# Editing a minibinder against an actinomycete DUF1579 family protein

The site on this DUF1579 family protein from Actinomycetes poses a problem of mixed chemistry. Its strands expose aliphatic and aromatic side chains among charged ones, so a binder must cover a greasy surface while accommodating the polar groups around it. All structures and binding outcomes described here are computed predictions, and none has been measured.

Target sequence: MSAADPQHPFAALLGRWQTTGTVLDDAGAPAVAVEGTDEYELMVGDRWVVHRVDVRLGPDRARALELIGDHDPQARTWAMHAFDADGSYSLMRASRRPDGSWLFAADEVRAGLRVHADGRSMSATWERWMPPDRWLRWMDLRFERQNVCQPTG

Starting binder, 91 residues: EEFLYDDVVQQLVIHLIRKKMERSSNGGTISVSDFFDFLEDQFESFYGDDEDAEEVLRKFRREHPDPDRLLPYSEAERIIRRIFREFKRLQ

Computed backbone of the complex, before any changes:
Amino acid sequence: MSAADPQHPFAALLGRWQTTGTVLDDAGAPAVAVEGTDEYELMVGDRWVVHRVDVRLGPDRARALELIGDHDPQARTWAMHAFDADGSYSLMRASRRPDGSWLFAADEVRAGLRVHADGRSMSATWERWMPPDRWLRWMDLRFERQNVCQPTG
Amino acid sequence: EEFLYDDVVQQLVIHLIRKKMERSSNGGTISVSDFFDFLEDQFESFYGDDEDAEEVLRKFRREHPDPDRLLPYSEAERIIRRIFREFKRLQ
Repeated sequence: MSAADPQHPFAALLGRWQTTGTVLDDAGAPAVAVEGTDEYELMVGDRWVVHRVDVRLGPDRARALELIGDHDPQARTWAMHAFDADGSYSLMRASRRPDGSWLFAADEVRAGLRVHADGRSMSATWERWMPPDRWLRWMDLRFERQNVCQPTG
Repeated sequence: EEFLYDDVVQQLVIHLIRKKMERSSNGGTISVSDFFDFLEDQFESFYGDDEDAEEVLRKFRREHPDPDRLLPYSEAERIIRRIFREFKRLQ
């Protein structure tokens, strides 16, 4: 893929990221480690970003592919269509906050994502809805850009 | 075990046509003309000016010459799966 247009709304996310983090239990205590990769690639025509998730949650591997696009200019959001390895589908919508961070939101999950000032790291805090009336912290993630290294097979 | 882009796009297109047809005034059907216009928009969005995609869509549109015929969801899905199978063969 050629270098992304710097004006593209998702330009700062593009590339491959080393992911670390923690799933929290209901009391907010660290419960499960997260480790793996996230990759964002701009597809031909610049209308879709493909987001590939390949992480471990403790002993369990989680993989997903997410298509981000279908901009709604009235709502100022983009659709995020996610498919996990077993074919389950979920939908979130992405929007920009006034402070420049991202909000990813659905009815029962949401995340804030911030690309840090140097563009080489970002962080996200995920929450899940706990009926009847509150959002619980669910995962805290950190992402570091992967340096170009010797290829591995 | 990588996800193949074309397979995920196929799943998404099937999901999107279902949603489009559920909101349709035609009681969960779609005309042939609207169906292929939708597919052309989706393929352009995901693949740009891909010559194989354009060829496959022209072929399948010619197989459905009545633009006003209404397709039920099961037929729409079946046609989409055939289109993606043929498109993947040409890549």

Initially, the binder's N-terminal loop places Phe3 against the target's Arg63, Ala64, Leu65, Asp84 and Ala85. Helix 1 lays Tyr5, Val8, Gln11, Leu12 and His15 across the strands, and helix 2 brings Ser45 and Phe46 to the target's Trp48. Each round edits the binder and is compared with the baseline, the best design so far.

## Round 1: Phe3 to Leu

Changing Phe3 to Leu ranks higher and sets a new baseline. Leucine touches the same target residues as the ring did, so the contacts alone do not explain the gain. A smaller, flexible side chain may settle more easily here.

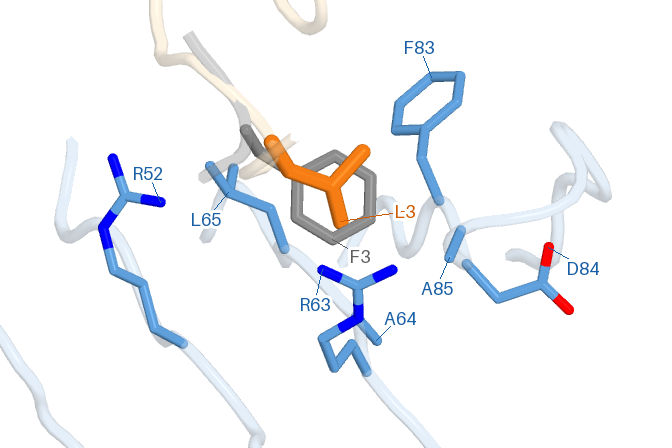
Phe3 to Leu near the target's Arg63, Leu65 and Ala85, with the old side chain gray, the new one orange and target residues blue. Dashes in these pictures mark polar contacts in a single prediction; the text follows the consensus of the predictions, so the two can differ.

## Round 2: Leu3 to Ile, Leu4 to Asp, Phe46 to Met

Together, Leu3 to Ile, Leu4 to Asp and Phe46 to Met rank lower and are dropped. Ile3 loses the target's Asp84, and Asp4 gives up a marginal contact with Leu65. Met46 keeps the target's Trp48 but trades Leu67 for Met43, while the binder's Tyr5 also leaves Leu67. Thinner hydrophobic cover is a plausible cause.

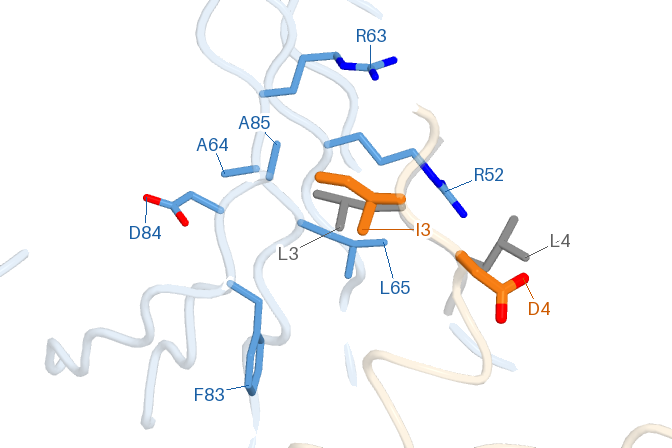
Leu3 to Ile and Leu4 to Asp near the target's Leu65, Asp84 and Ala85.

## Round 3: Glu2 to Lys, Leu12 to His

With Glu2 to Lys and Leu12 to His, the design ranks far lower and is discarded. No reliable binding arrangement is predicted. In the baseline, Glu2 forms a salt bridge with the target's Arg63, and Leu12 rests on its Leu67, His81 and Phe83. Either reversing that charge or making the hydrophobic contact polar could be responsible.

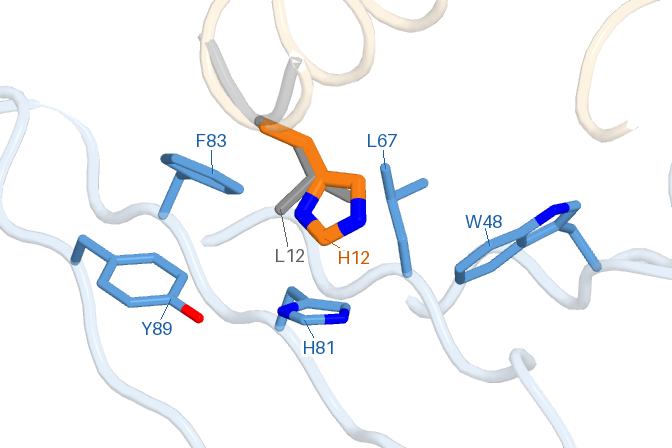
Leu12 to His, overlaid on the earlier pose beside the target's Leu67, His81 and Phe83.

## Round 4: Leu3 to Phe, Tyr5 to Trp, Val8 to Ile

Combining Leu3 to Phe, Tyr5 to Trp and Val8 to Ile ranks far lower, leaving the baseline unchanged. Phe3 keeps leucine's partners, and Trp5 adds the target's Leu65, but Ile8 loses Leu65 and Leu67, retaining only Phe83. The binder's Ser45 shifts its hydrogen bond from the target's Trp48 to Arg47. Enlarging these neighbors all at once may crowd the interface.

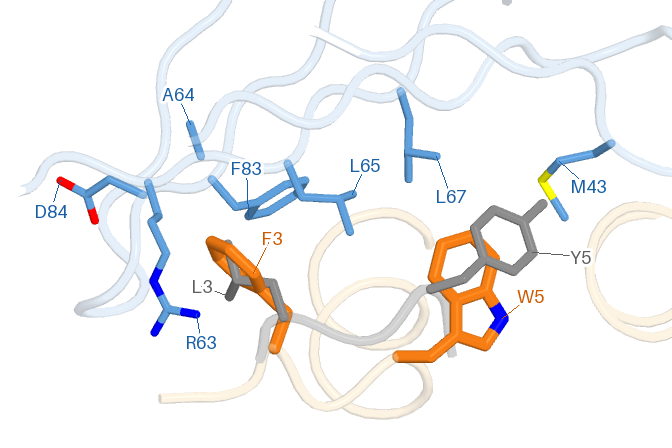
Leu3 to Phe and Tyr5 to Trp near the target's Met43, Leu65 and Leu67.

## Round 5: Val8 to Ala

Val8 to Ala ranks lower and is not kept. Valine spans the target's Leu65, Leu67 and Phe83, whereas alanine reaches only Phe83 and probably leaves a gap. The binder's Leu3 also loses the target's Ala85, and Ser45 its hydrogen bond to Trp48.

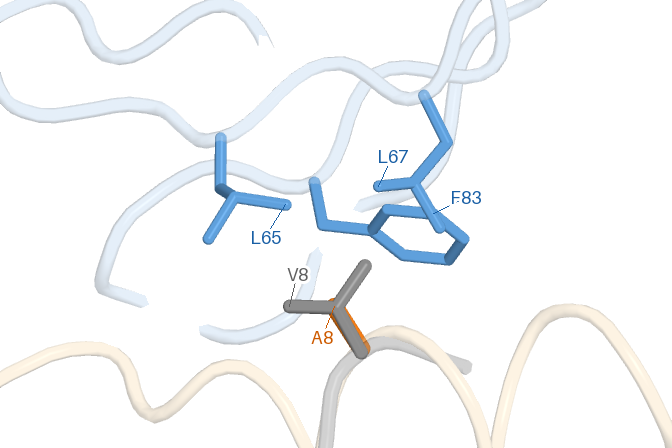
Val8 to Ala beside the target's Leu65, Leu67 and Phe83.

## Round 6: Leu4 to Gln, Phe46 to Ile

The pairing of Leu4 to Gln and Phe46 to Ile ranks lower, so the baseline stands. Gln4 has no lasting target contact, and Ile46 touches the target's Trp48 but not Leu67. The binder's Tyr5 loses the target's Val50 and Leu67. A hydrogen bond gained between binder His15 and target Tyr89 apparently does not compensate.

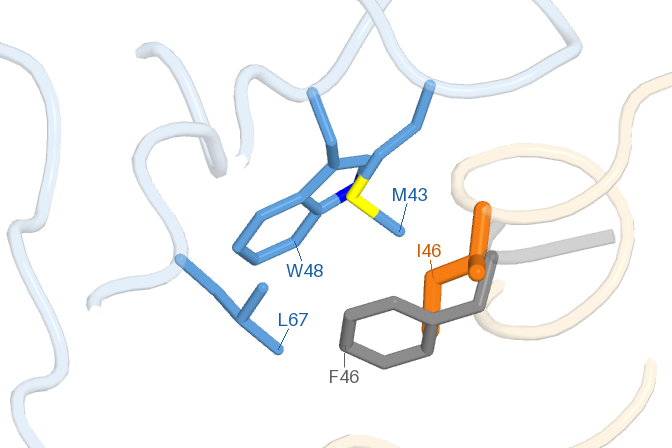
Phe46 to Ile near the target's Met43, Trp48 and Leu67.

## Round 7: Val8 to Asp, Leu12 to Met

Val8 to Asp with Leu12 to Met ranks far lower and is set aside. The prediction offers no dependable placement for the binder. Both original residues contact the target's Leu67 and Phe83, where burying a carboxylate should be costly, although methionine's share cannot be separated.

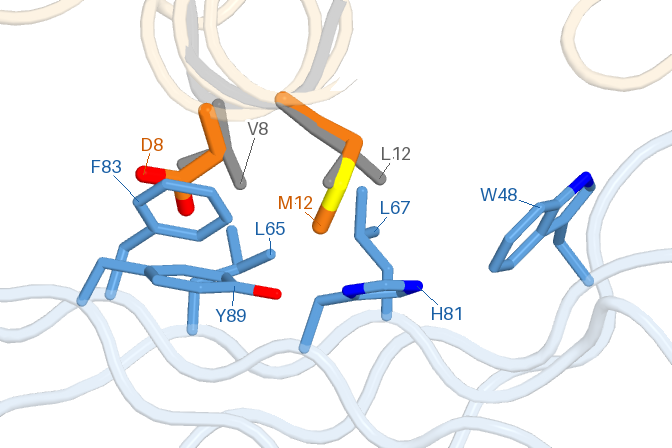
Val8 to Asp and Leu12 to Met, overlaid on the earlier pose near the target's Leu65, Leu67 and Phe83.

## Round 8: Glu2 to Asp, Leu3 to Arg, His15 to Asp

A design carrying Glu2 to Asp, Leu3 to Arg and His15 to Asp ranks far lower and is abandoned. Its position on the target is uncertain. The edits shorten the acid paired with the target's Arg63, put a positive charge near that same arginine, and remove the ring lying against its Tyr89. Any of these could hurt.

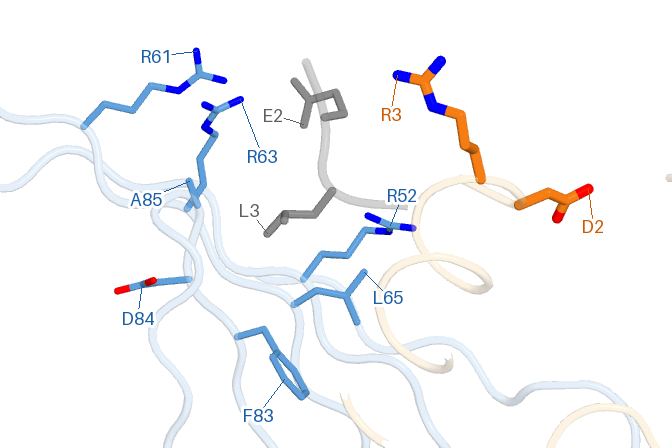
Glu2 to Asp and Leu3 to Arg, overlaid on the earlier pose near the target's Arg61, Arg63 and Asp84.

## Round 9: Gln11 to Ile

On its own, Gln11 to Ile ranks lower and is rejected. Both side chains touch the target's Phe83, but the binder's Leu12 and Phe46 now lose the target's Leu67. A branch close to the backbone may disturb how helix 1 sits.

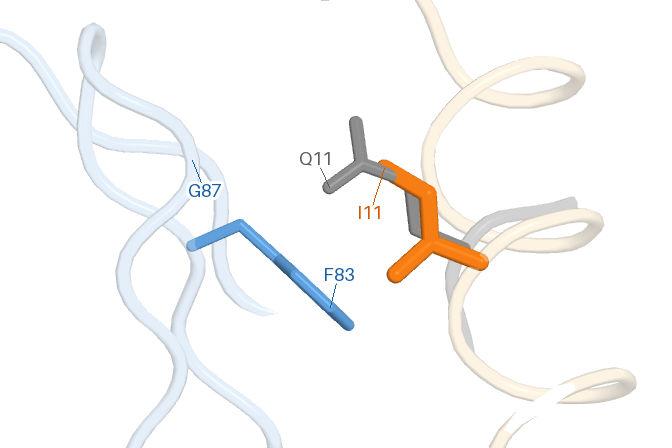
Gln11 to Ile beside the target's Phe83 and Gly87.

## Round 10: Leu3 to Met, Ser45 to Ala

Introducing Leu3 to Met and Ser45 to Ala yields a lower rank, and neither is retained. Met3 gains the target's Phe83 but leaves Arg63, Ala64 and Leu65. Ala45 lacks the hydroxyl that bonded to the target's Trp48 and only grazes the surface. Binder Tyr5 also loses target Leu67, so several losses may contribute.

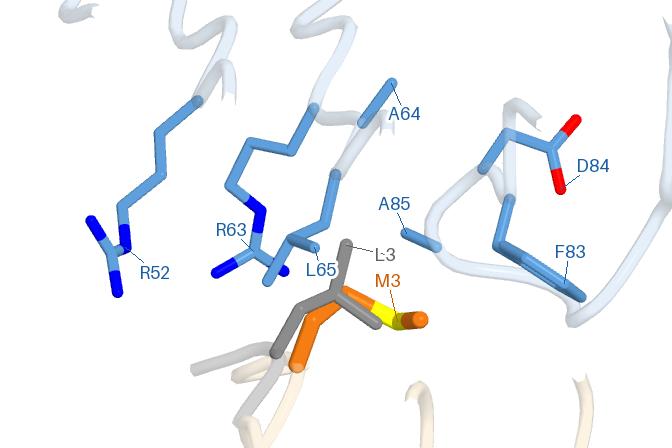
Leu3 to Met near the target's Arg63, Leu65 and Phe83.

## Round 11: Glu1 to Asp, Gln11 to Arg

Glu1 to Asp plus Gln11 to Arg ranks higher and becomes the baseline. Asp1 preserves a backbone hydrogen bond to the target's Arg63. Arg11 still lies on the target's Phe83 and now also reaches Gly87, hydrogen bonding to its backbone, although binder Phe46 loses target Leu67. Arginine's long stem and polar tip plausibly suit this edge, but the edit is not tested alone.

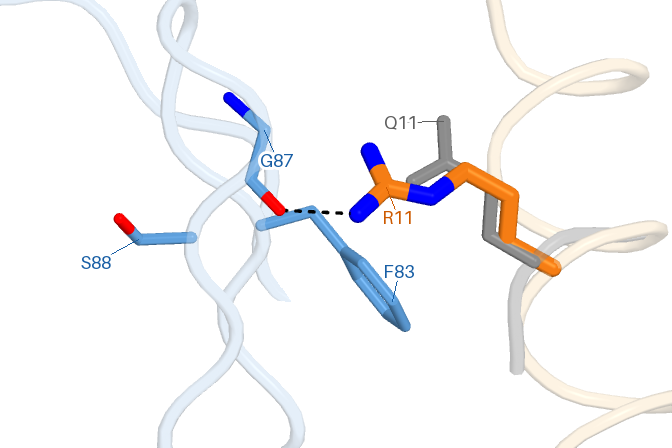
Gln11 to Arg beside the target's Phe83, Gly87 and Ser88.

## Round 12: Glu2 to Arg, Asp41 to Gln, Gly48 to Glu

After Glu2 to Arg, Asp41 to Gln and Gly48 to Glu, the design ranks far lower and is dropped. Glu2 only brushes the target's Arg63 in this baseline, and Arg2 has no steady partner. Gln41 and Glu48 turn marginal contacts into packing against the target's Arg47 and Val44, respectively. Meanwhile, binder Leu3 loses the target's Ala64 and Ala85, and Arg11 stops packing against Gly87. Removing acids near target arginines, or a flexible loop glycine, may outweigh the additions.

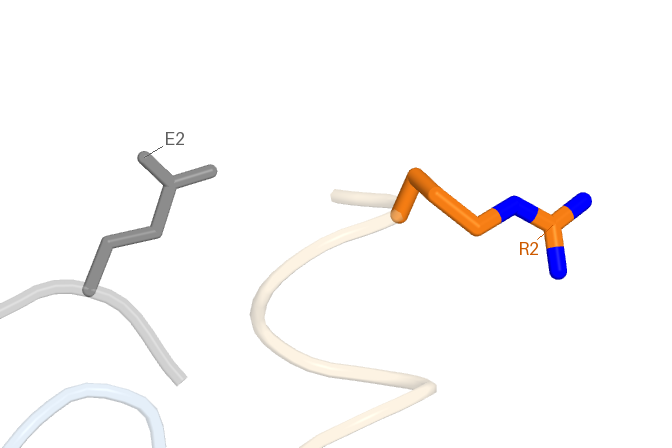
Glu2 to Arg, with the old binder overlaid on the new pose and no target residue near enough to draw.

## Round 13: Tyr5 to Trp, Asn26 to Asp, Ser45 to Asp

The set of Tyr5 to Trp, Asn26 to Asp and Ser45 to Asp ranks higher and is carried forward. Trp5 adds the target's Leu65 to Met43, Val50 and Leu67. Asp45 keeps the hydrogen bond to the target's Trp48 and forms a salt bridge with Arg47, while position 26 remains without steady contact.

Elsewhere, binder Leu3 gains target Phe83, Leu16 meets Trp48, and Lys19 pairs with Asp70. Binder Val8 loses target Leu67, and Arg11 no longer packs against Gly87. Broader cover and charge pairing may both help, but Trp5 also appears in round 4, so its value is unsettled.

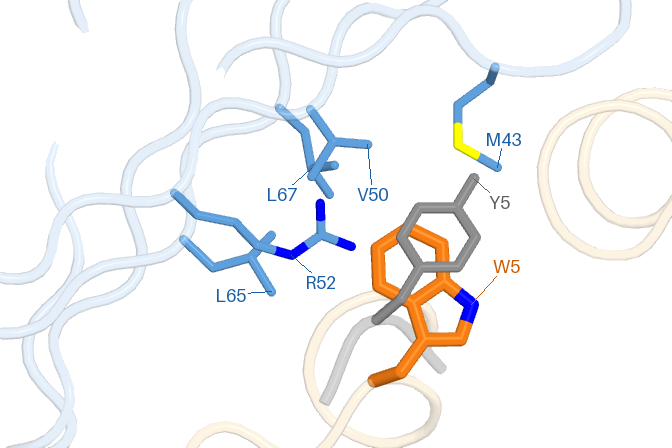
Tyr5 to Trp among the target's Met43, Val50, Leu65 and Leu67.

## Round 14: Leu3 to Phe

Returning Leu3 to Phe ranks lower, so leucine stays. The ring keeps the target's Arg63 and Ala85 but loses Ala64, Phe83 and Asp84. Together with round 1, this suggests that leucine's shape fits better.

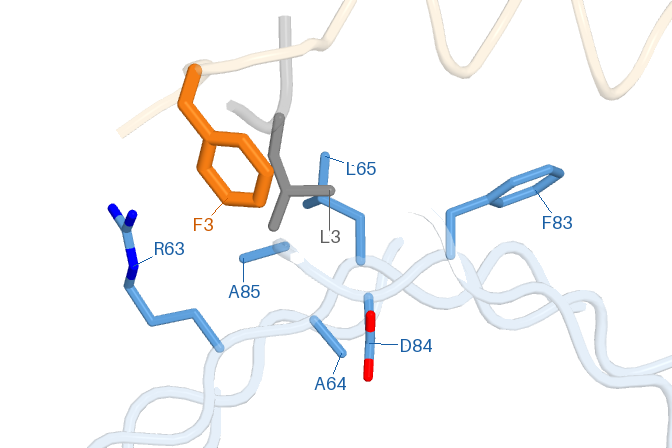
Leu3 to Phe near the target's Arg63, Phe83 and Ala85.

## Round 15: Val8 to Ile, Arg23 to Glu, Ser33 to Gly

Val8 to Ile, Arg23 to Glu and Ser33 to Gly leave the rank about level and are not adopted. Like valine, Ile8 touches the target's Leu65 and Phe83, though binder Leu3 loses target Phe83 and Asp84. Positions 23 and 33 have no steady contact before or after. Isoleucine thus seems tolerable here, despite round 4.

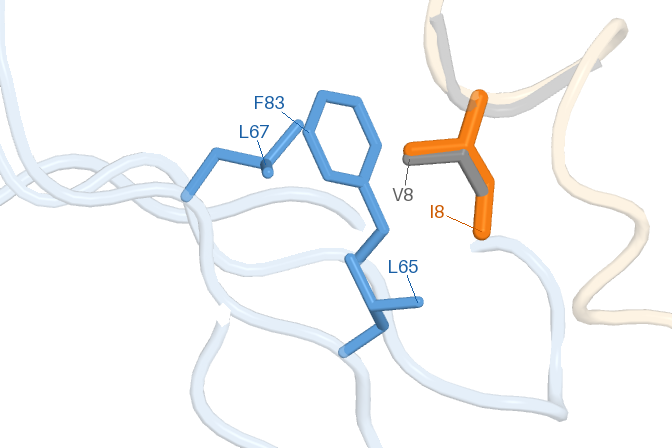
Val8 to Ile beside the target's Leu65, Leu67 and Phe83.

## The resulting design

The round 13 design is the overall best, ranking far higher than the start, with a confidently predicted interface. It carries Glu1 to Asp, Phe3 to Leu, Tyr5 to Trp, Gln11 to Arg, Asn26 to Asp and Ser45 to Asp.

Final sequence: DELLWDDVVQRLVIHLIRKKMERSSDGGTISVSDFFDFLEDQFEDFYGDDEDAEEVLRKFRREHPDPDRLLPYSEAERIIRRIFREFKRLQ

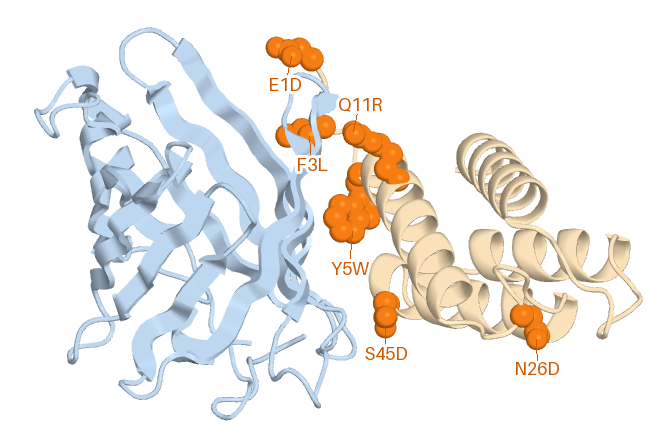
The final complex, with the target pale blue, the binder pale orange and side chains that differ from the start as orange spheres.

## What this target wants from a binder

The predictions favor continuous hydrophobic cover over the target's Leu65, Leu67 and Phe83, supplied by binder Leu3, an aromatic residue at 5, valine or possibly isoleucine at 8, and Leu12. Binder Leu16 and Phe46 extend this cover to the target's Trp48, and His15 rests against its Tyr89.

Around that core, the favored design has Arg11 reaching the target's Gly87 backbone and Asp45 engaging its Arg47 and Trp48. Binder Lys19 pairs with target Asp70, despite the nearby like charge of Arg93.

Single edits argue against phenylalanine at binder position 3, alanine at 8 and isoleucine at 11. Less certainly, because they come in combinations, the predictions disfavor positive charge at 2 or 3, polar residues at 8 or 12, and replacing Leu4 or Phe46.